Substitutions in a nanobody against a Pleurotus MIT domain protein

The target was an MIT domain-containing protein from Pleurotus, possibly a single domain of the full protein.

Target sequence: MHGAEKGTLQQALSMAQEAVKLDTAKDSHGAVRAYIQSIKTLDTVIQRLTSSSQPDELQRVTSIRDTYIERVKLLSQRYSIPNEFNPQSQS

Starting nanobody: EVQLVESGGGLVQAGGSLGLSCSASGLDFSEATMGWYRQAPGKQREFVARILLRGSTTYADTVKGRFTISRDNAKNTVYLQMNSLKPEDTAVYYCSSLTLLFEEYWGQGTLVTVSS

This is the structural model for those sequences.
């Protein structure tokens, strides 16, 4: 993984640490927002890894992003939080 | 201390089946993404399968339809059922886990040899 990608990954992980904190504290709206910020930052890393043909790192980062998406879906569905991963709650 | 211990590797004839398991300890298994990777001699490690917190699965194209990943959260165990095995599936198979905080753990691997 190159230096710029590593820095962006660290930003995404810092956002995820905040999301987990909020999740544990039962602040589900805050947790969902923080997870989504992390997901978007991870998407940037994934795009760069795809362009530079780093398949091992691509799979690791994709696994993380998908894990956070599943958590967002769970929280959003349970607490009716509208977002791009829970559009049924946008009404 | 997180430990992942694979078992079930061995020698099997082409067309045969083999089930792998991975026992996890020292982590919150129900909140971890679990996966299988493999590495053939002289090649880079490659993704095989993963299973997310809620049971959603993803497979490498080369194993899709032949391999099935599953998890039993009560036993802290992830499984890989391998059917219709080919010599190309010969590799050391590694269990992996990934926590919500991006903590990555690996087992020591189990060798699968598929003979023709």
């Amino acid at each position: 993984m190159h230096g710029a990608e590593k820095g962006t990954l660290q930003q995404a992980l810092s956002m995820a640490q905040e999301a987990v904190k909020l999740d544990t504290a039962k602040d589900s709206h805050g947790a969902v927002r923080a997870y989504i910020q992390s997901i978007k930052t991870l998407d940037t890393v994934i795009q760069r890894l795809t362009s530079s043909s780093q398949p091992d790192e691509l799979q690791r980062v994709t696994s993380i992003r998908d894990t956070y998406i599943e958590r967002v879906k769970l929280l959003s569905q349970r607490y009716s939080i509208p977002n791009e991963f829970n559009p049924q709650s946008q009404s | 201390e997180v430990q992942l211990v694979e078992s079930g590797g061995g020698l099997v004839q082409a067309g045969g089946s083999l089930g792998l398991s991975c026992s996890a300890s020292g982590l919150d298994f129900s909140e971890a993404t679990m996966g299988w990777y493999r590495q053939a001699p002289g090649k880079q490690r490659e993704f095989v399968a993963r299973i997310l917190l809620r049971g959603s699965t993803t497979y490498a194209d080369t194993v899709k339809g032949r391999f099935t990943i599953s998890r039993d959260n009560a036993k802290n165990t992830v499984y890989l059922q391998m059917n219709s095995l080919k010599p190309e599936d010969t590799a050391v198979y590694y269990c992996s886990s990934l926590t919500l905080l991006f903590e990555e753990y690996w087992g020591q691997g189990t060798l699968v040899t598929v003979s023709s």

All structures and outcomes described here were computed, and none was measured. Residues are numbered sequentially along each chain, not by an antibody scheme.

The nanobody sat against the target's helices. In CDR3, Leu98, Leu100, Leu101 and Phe102 covered a largely hydrophobic surface that included target Leu9, Leu13, Val20, Ile64 and Tyr68, while Glu104 paired with target Arg60. In CDR2, Arg50, Leu52, Leu53 and Arg54 followed the target from Gln59 to Leu74. Thr33 of CDR1 hydrogen-bonded to target Thr67, and framework Phe47 rested on target Gln59.

Each trial made one substitution in the nanobody and was compared with the parent sequence, meaning the best design up to that point.

1. The first trial put asparagine in place of Leu52, which lay against target Asp66 and Glu70. Versus the parent sequence, the variant was predicted to be a far weaker binder. No reliable pose emerged. A small polar amide may have been a poor cover for the carbon portions of those acidic side chains.

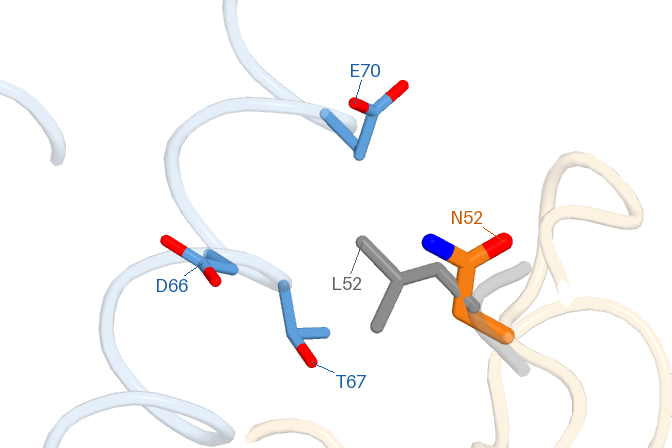
Asparagine in place of Leu52 near target Asp66, Thr67 and Glu70, with the old side chain gray, the new one orange and target residues blue. Dashes in these pictures mark polar contacts in a single prediction; a bond that most other predictions lack is treated as absent in the text.

2. Methionine in place of Leu52 changed the same contact with target Asp66 and Glu70. It counted as a downgrade to predicted binding, and the variant could not be placed with confidence. Methionine is hydrophobic but unbranched and flexible, so hydrophobicity alone was apparently not enough.

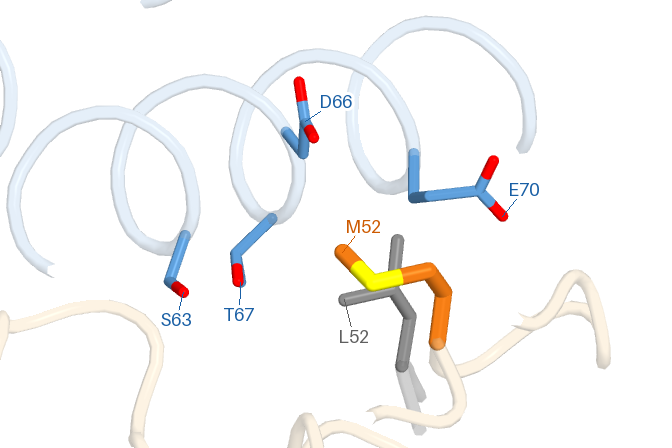
Methionine in place of Leu52, with target Ser63, Asp66, Thr67 and Glu70.

3. Aspartate in place of Arg54 replaced a residue that touched target Glu70 and Leu74 and made a backbone hydrogen bond to Glu70. The modelled grip loosened greatly, and the pose was uncertain. Aspartate may have been too short to lie along Glu70, while holding a negative charge close to the loop's backbone.

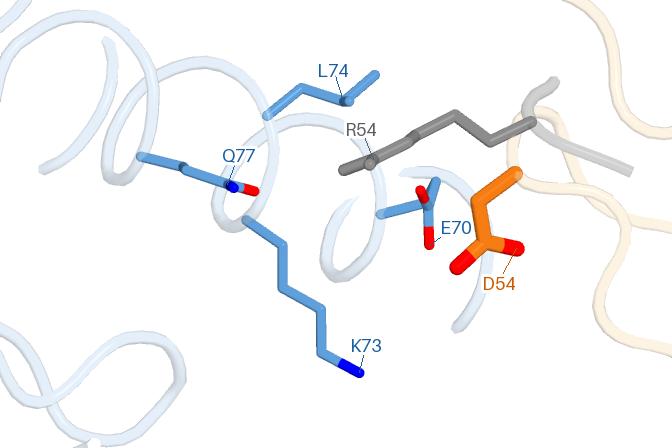
Aspartate in place of Arg54, with target Glu70, Lys73, Leu74 and Gln77.

4. Isoleucine in place of Leu52 again altered the side chain facing target Asp66 and Glu70. The predicted verdict was an impaired binder, with no dependable pose. Isoleucine matches leucine in size but branches nearer the backbone, so the results at this position suggested a need for leucine's particular shape.

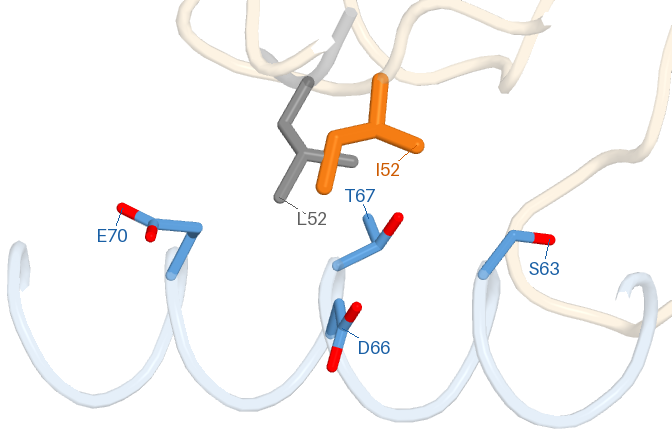
Isoleucine in place of Leu52, with target Ser63, Asp66, Thr67 and Glu70.

5. Methionine in place of Arg54 removed the positive charge beside target Glu70 and Leu74. The variant was predicted to bind about as well as the parent sequence, which was retained. Methionine kept both contacts and the backbone hydrogen bond, and nanobody Leu53 gained packing against Glu70. A long side chain seemed sufficient without the charge.

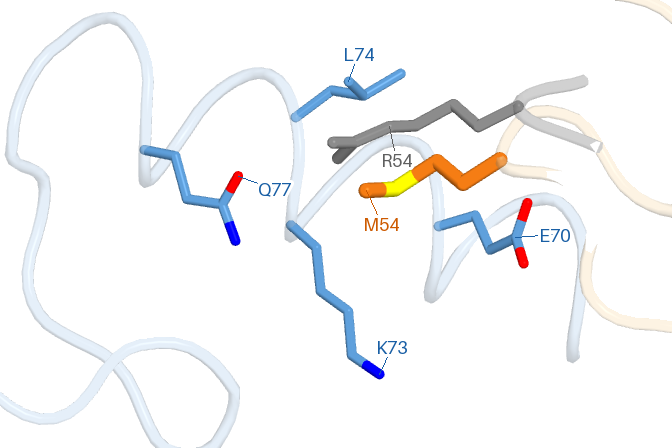
Methionine in place of Arg54, with target Glu70, Lys73, Leu74 and Gln77.

6. Tyrosine in place of Phe102 added a hydroxyl to the ring nestled among target Leu9, Leu13 and Ile64. This was a large upgrade to predicted binding, and the variant became the parent sequence. Tyrosine kept those contacts and also reached target Arg60 and Val61, although nanobody Leu98 lost its packing on target Ser63. The hydroxyl probably extended the ring toward a more polar rim without disturbing its hydrophobic seat.

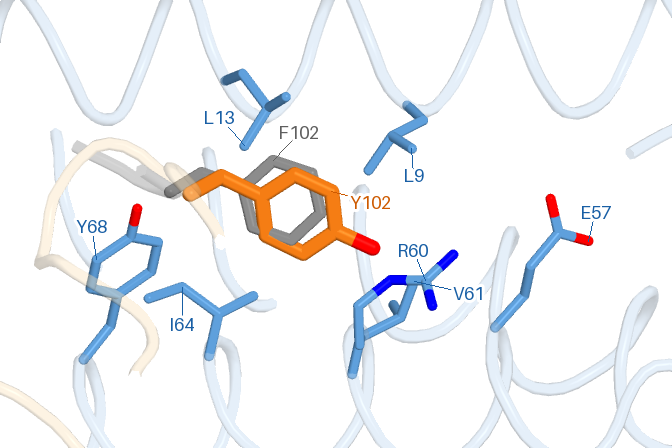
Tyrosine in place of Phe102, with target Leu9, Leu13, Arg60, Val61 and Ile64.

7. Arginine in place of Leu98 changed a side chain that now rested on target Arg60 and Ile64. The computed grip loosened sharply, and no trustworthy pose was found. A positive charge beside Arg60 and over hydrophobic Ile64 was plausibly unwelcome, as was the extra length.

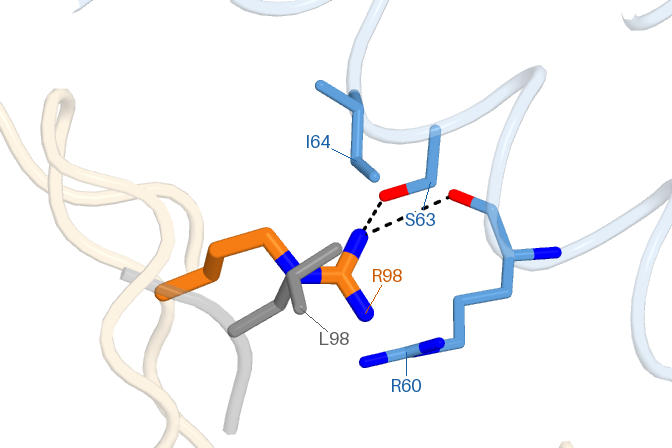
Arginine in place of Leu98, with target Arg60, Ser63 and Ile64.

8. Glycine in place of Tyr102 removed the ring that touched target Leu9, Leu13, Arg60, Val61 and Ile64. The predicted verdict was a severely impaired binder. Glycine only grazed target Leu13 and Tyr68. Gains elsewhere, including a salt bridge from nanobody Glu31 to target Arg71, apparently could not make up for the vacated pocket.

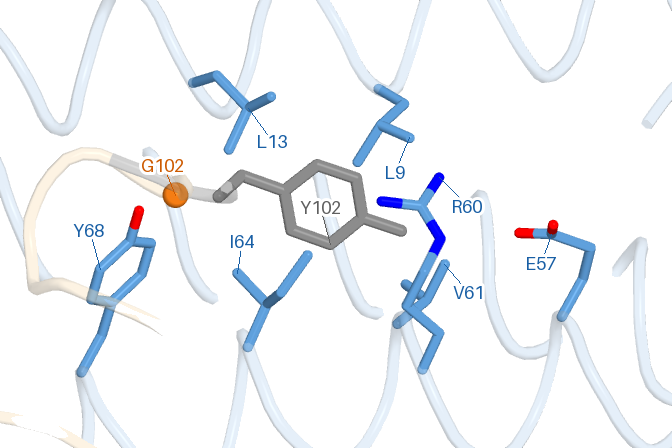
Glycine in place of Tyr102, with target Leu9, Leu13, Arg60, Val61, Ile64 and Tyr68.

9. Leucine in place of Glu104 replaced the salt-bridge partner of target Arg60. Versus the parent sequence, this variant was expected to be the weaker binder. Leucine scarcely reached Arg60, though the Glu31 bridge to target Arg71 appeared again. A branched, nonpolar side chain probably made a poor neighbour for the arginine's charged tip.

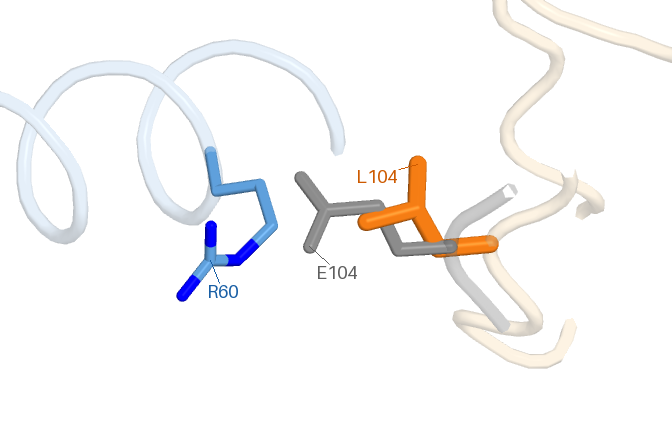
Leucine in place of Glu104, with target Arg60.

10. Phenylalanine in place of Leu98 put a ring where leucine had met target Arg60 and Ile64. It was a major downgrade to predicted binding. The ring lay on target Ser63 and Ile64, and nanobody Tyr102 lost contact with target Arg60 and Val61. The added bulk seemed to disturb the neighbouring tyrosine's fit.

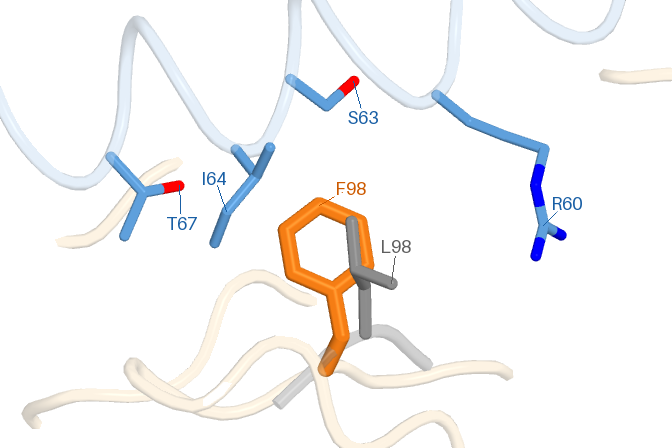
Phenylalanine in place of Leu98, with target Arg60, Ser63, Ile64 and Thr67.

11. Tryptophan in place of Tyr102 enlarged the ring seated among target Leu9, Leu13, Arg60, Val61 and Ile64. The modelled grip loosened greatly. Tryptophan newly reached target Ala12, Leu42 and Tyr68, hydrogen-bonding to the last, but left Arg60 and Val61, and nanobody Glu104 lost its salt bridge. The larger ring probably had to sit differently, and its new contacts did not repay the cost.

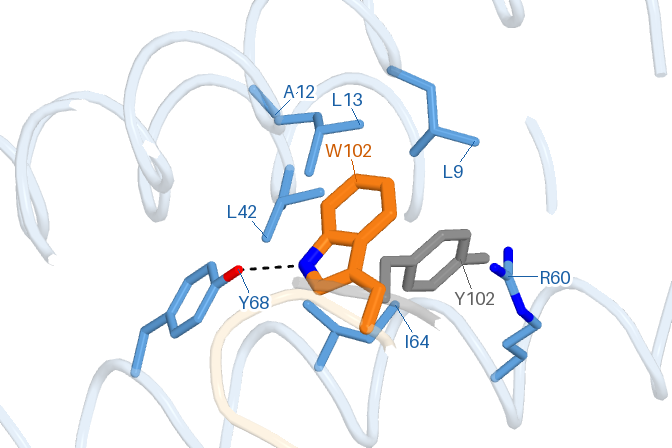
Tryptophan in place of Tyr102, with target Leu9, Ala12, Leu13, Leu42, Arg60, Ile64 and Tyr68.

12. Tryptophan in place of Arg50 replaced a residue that hydrogen-bonded to target Ser63 and formed a salt bridge with target Asp66. The predicted verdict was a badly impaired binder. Tryptophan lay against target Gln59 and Ser63 and still hydrogen-bonded to the serine, but no longer engaged Asp66. The missing charge pair was a likely cause.

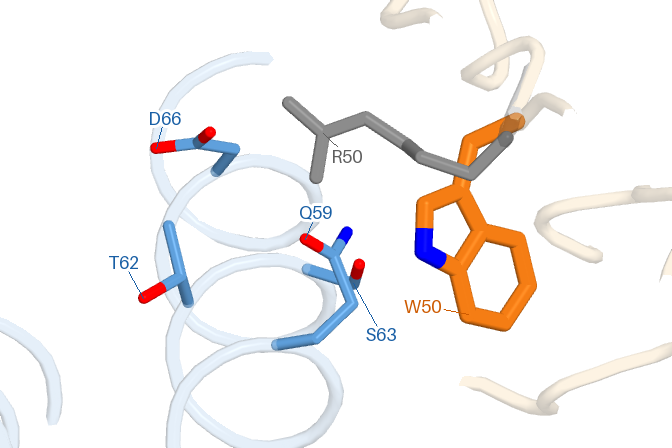
Tryptophan in place of Arg50, with target Gln59, Thr62, Ser63 and Asp66.

13. Methionine in place of Thr33 removed the hydroxyl from a residue hydrogen-bonded to target Thr67. Versus the parent sequence, the variant was predicted to bind more weakly. Methionine leaned on target Ser63 instead, and the hydrogen bond disappeared. A short polar side chain seemed better matched to this spot.

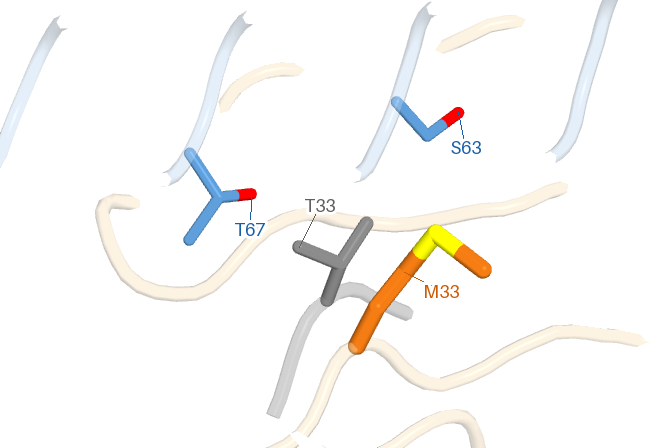
Methionine in place of Thr33, with target Ser63 and Thr67.

14. Glutamate in place of Arg54 reversed the charge of a residue that by now only brushed target Glu70 and Leu74. It was an upgrade to predicted binding and was carried forward alongside Tyr102. Glutamate packed against Glu70 and made the backbone hydrogen bond to it. Nanobody Tyr102 gained a hydrogen bond to target Arg60, and nanobody Arg45 no longer sat near that like charge. Charge alone could not explain why glutamate helped where aspartate had hurt. Its extra length may have mattered, though the two were tried in different parent sequences.

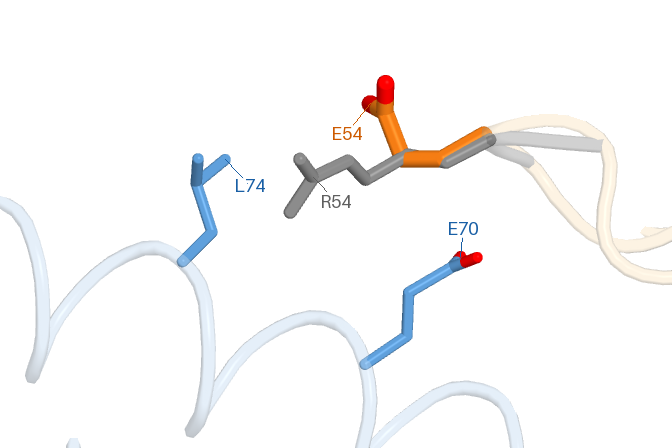
Glutamate in place of Arg54, with target Glu70 and Leu74.

15. Serine in place of Ala32 altered a CDR1 residue that had no consistent contact with the target. The computed grip neither tightened nor loosened appreciably, and alanine stayed. Serine also made no steady contact, which probably explained why this small change mattered little.

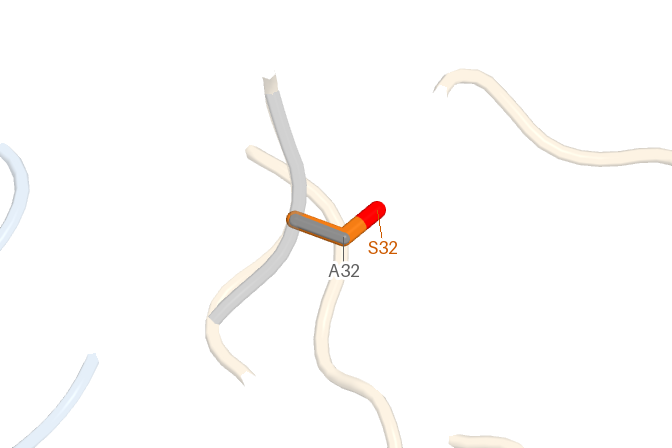
Serine in place of Ala32, with no target residue close enough to be drawn.

16. Proline in place of Arg50 took away the side chain that bonded with target Ser63 and Asp66. The predicted verdict was a greatly impaired binder, lacking a reliable pose. Like tryptophan, proline could not supply the salt bridge, and it may also have distorted the strand leading into CDR2.

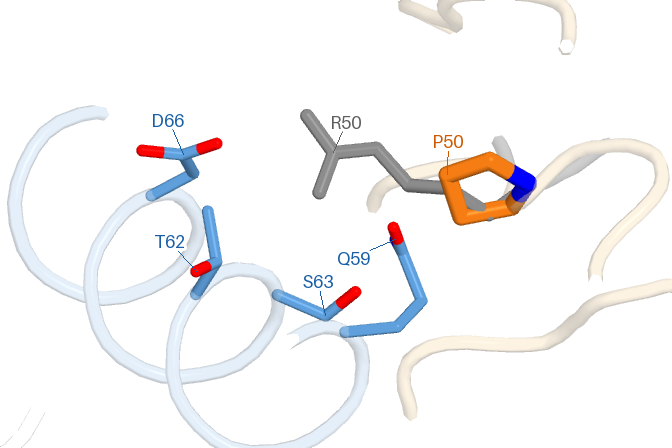
Proline in place of Arg50, laid onto the earlier design's pose, with target Gln59, Thr62, Ser63 and Asp66.

17. Tryptophan in place of Thr99 enlarged a CDR3 residue that only skimmed target Ile64. Versus the parent sequence, the variant was expected to be a much weaker binder, and its placement was uncertain. So slight an original contact did not explain the loss, but the bulky ring may have changed the loop's shape.

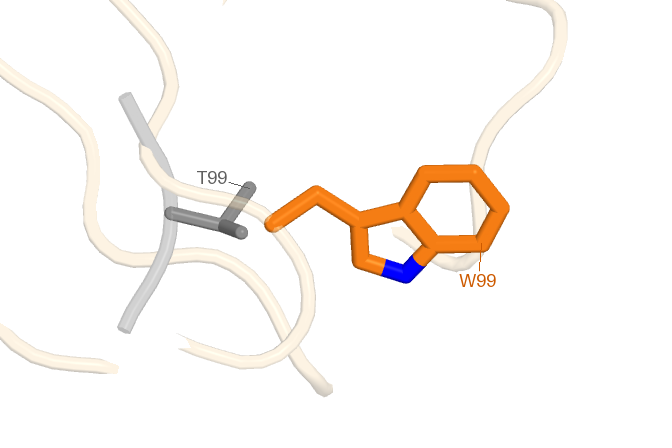
Tryptophan in place of Thr99, with no target residue close enough to be drawn.

18. Glutamine in place of Glu104 neutralized the side chain that formed a salt bridge with target Arg60. This was an upgrade to predicted binding, and the variant became the parent sequence. Glutamine packed against Arg60, nanobody Tyr102 now hydrogen-bonded to that arginine through a backbone atom, and nanobody Leu98 regained target Ser63. Together with the leucine result, this suggested that a polar side chain lying along Arg60 mattered more than a negative charge.

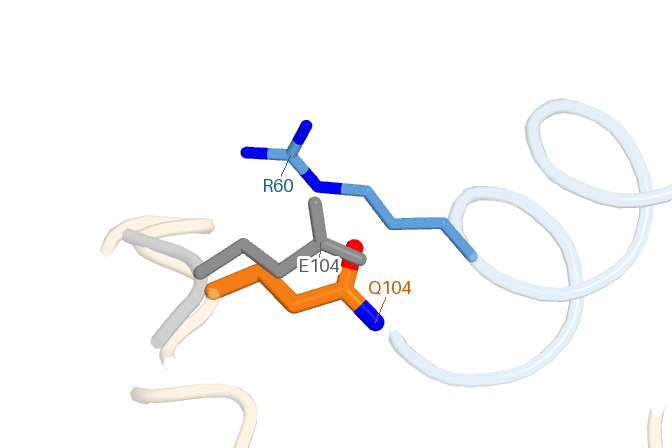
Glutamine in place of Glu104, with target Arg60.

The best design overall carried glutamate in place of Arg54, tyrosine in place of Phe102 and glutamine in place of Glu104. It was predicted to bind far better than the starting nanobody, with a confidently modelled interface.

Final nanobody: EVQLVESGGGLVQAGGSLGLSCSASGLDFSEATMGWYRQAPGKQREFVARILLEGSTTYADTVKGRFTISRDNAKNTVYLQMNSLKPEDTAVYYCSSLTLLYEQYWGQGTLVTVSS

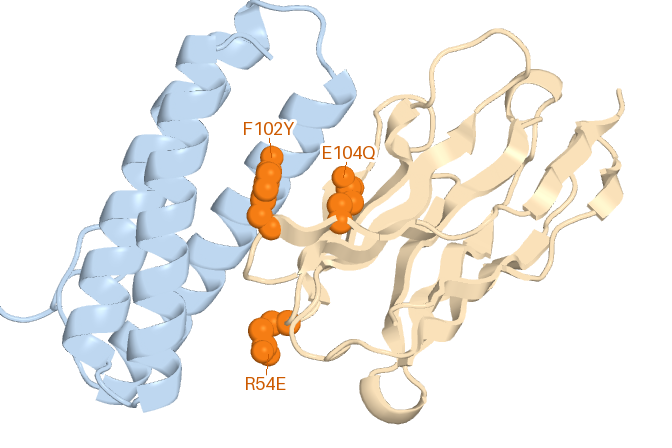
The whole final complex, with the target pale blue, the nanobody pale orange and the side chains that differ from the start as orange spheres.

For this target, the predictions favored a closely fitted CDR3, with tyrosine at nanobody position 102 spanning target Leu9, Leu13, Arg60, Val61 and Ile64, and leucine beside it at 98. Nanobody Leu100 and Leu101 covered target Gln17, Val20 and Tyr68, but were never varied. At 104, polar, neutral glutamine was the preferred partner for target Arg60.

Along the target's more polar stretch, the predictions favored nanobody Arg50 for Ser63 and Asp66, Thr33 for Thr67, and Leu52 for Asp66 and Glu70. Position 54 suited a long side chain able to lie along target Glu70, with glutamate preferred.

The predictions argued against emptying or overfilling the pocket at nanobody position 102, adding bulk at 98 or 99, changing leucine's shape at 52, and placing aspartate at 54 or leucine at 104. They also disfavored giving up the salt bridge at 50 or the hydrogen bond at 33.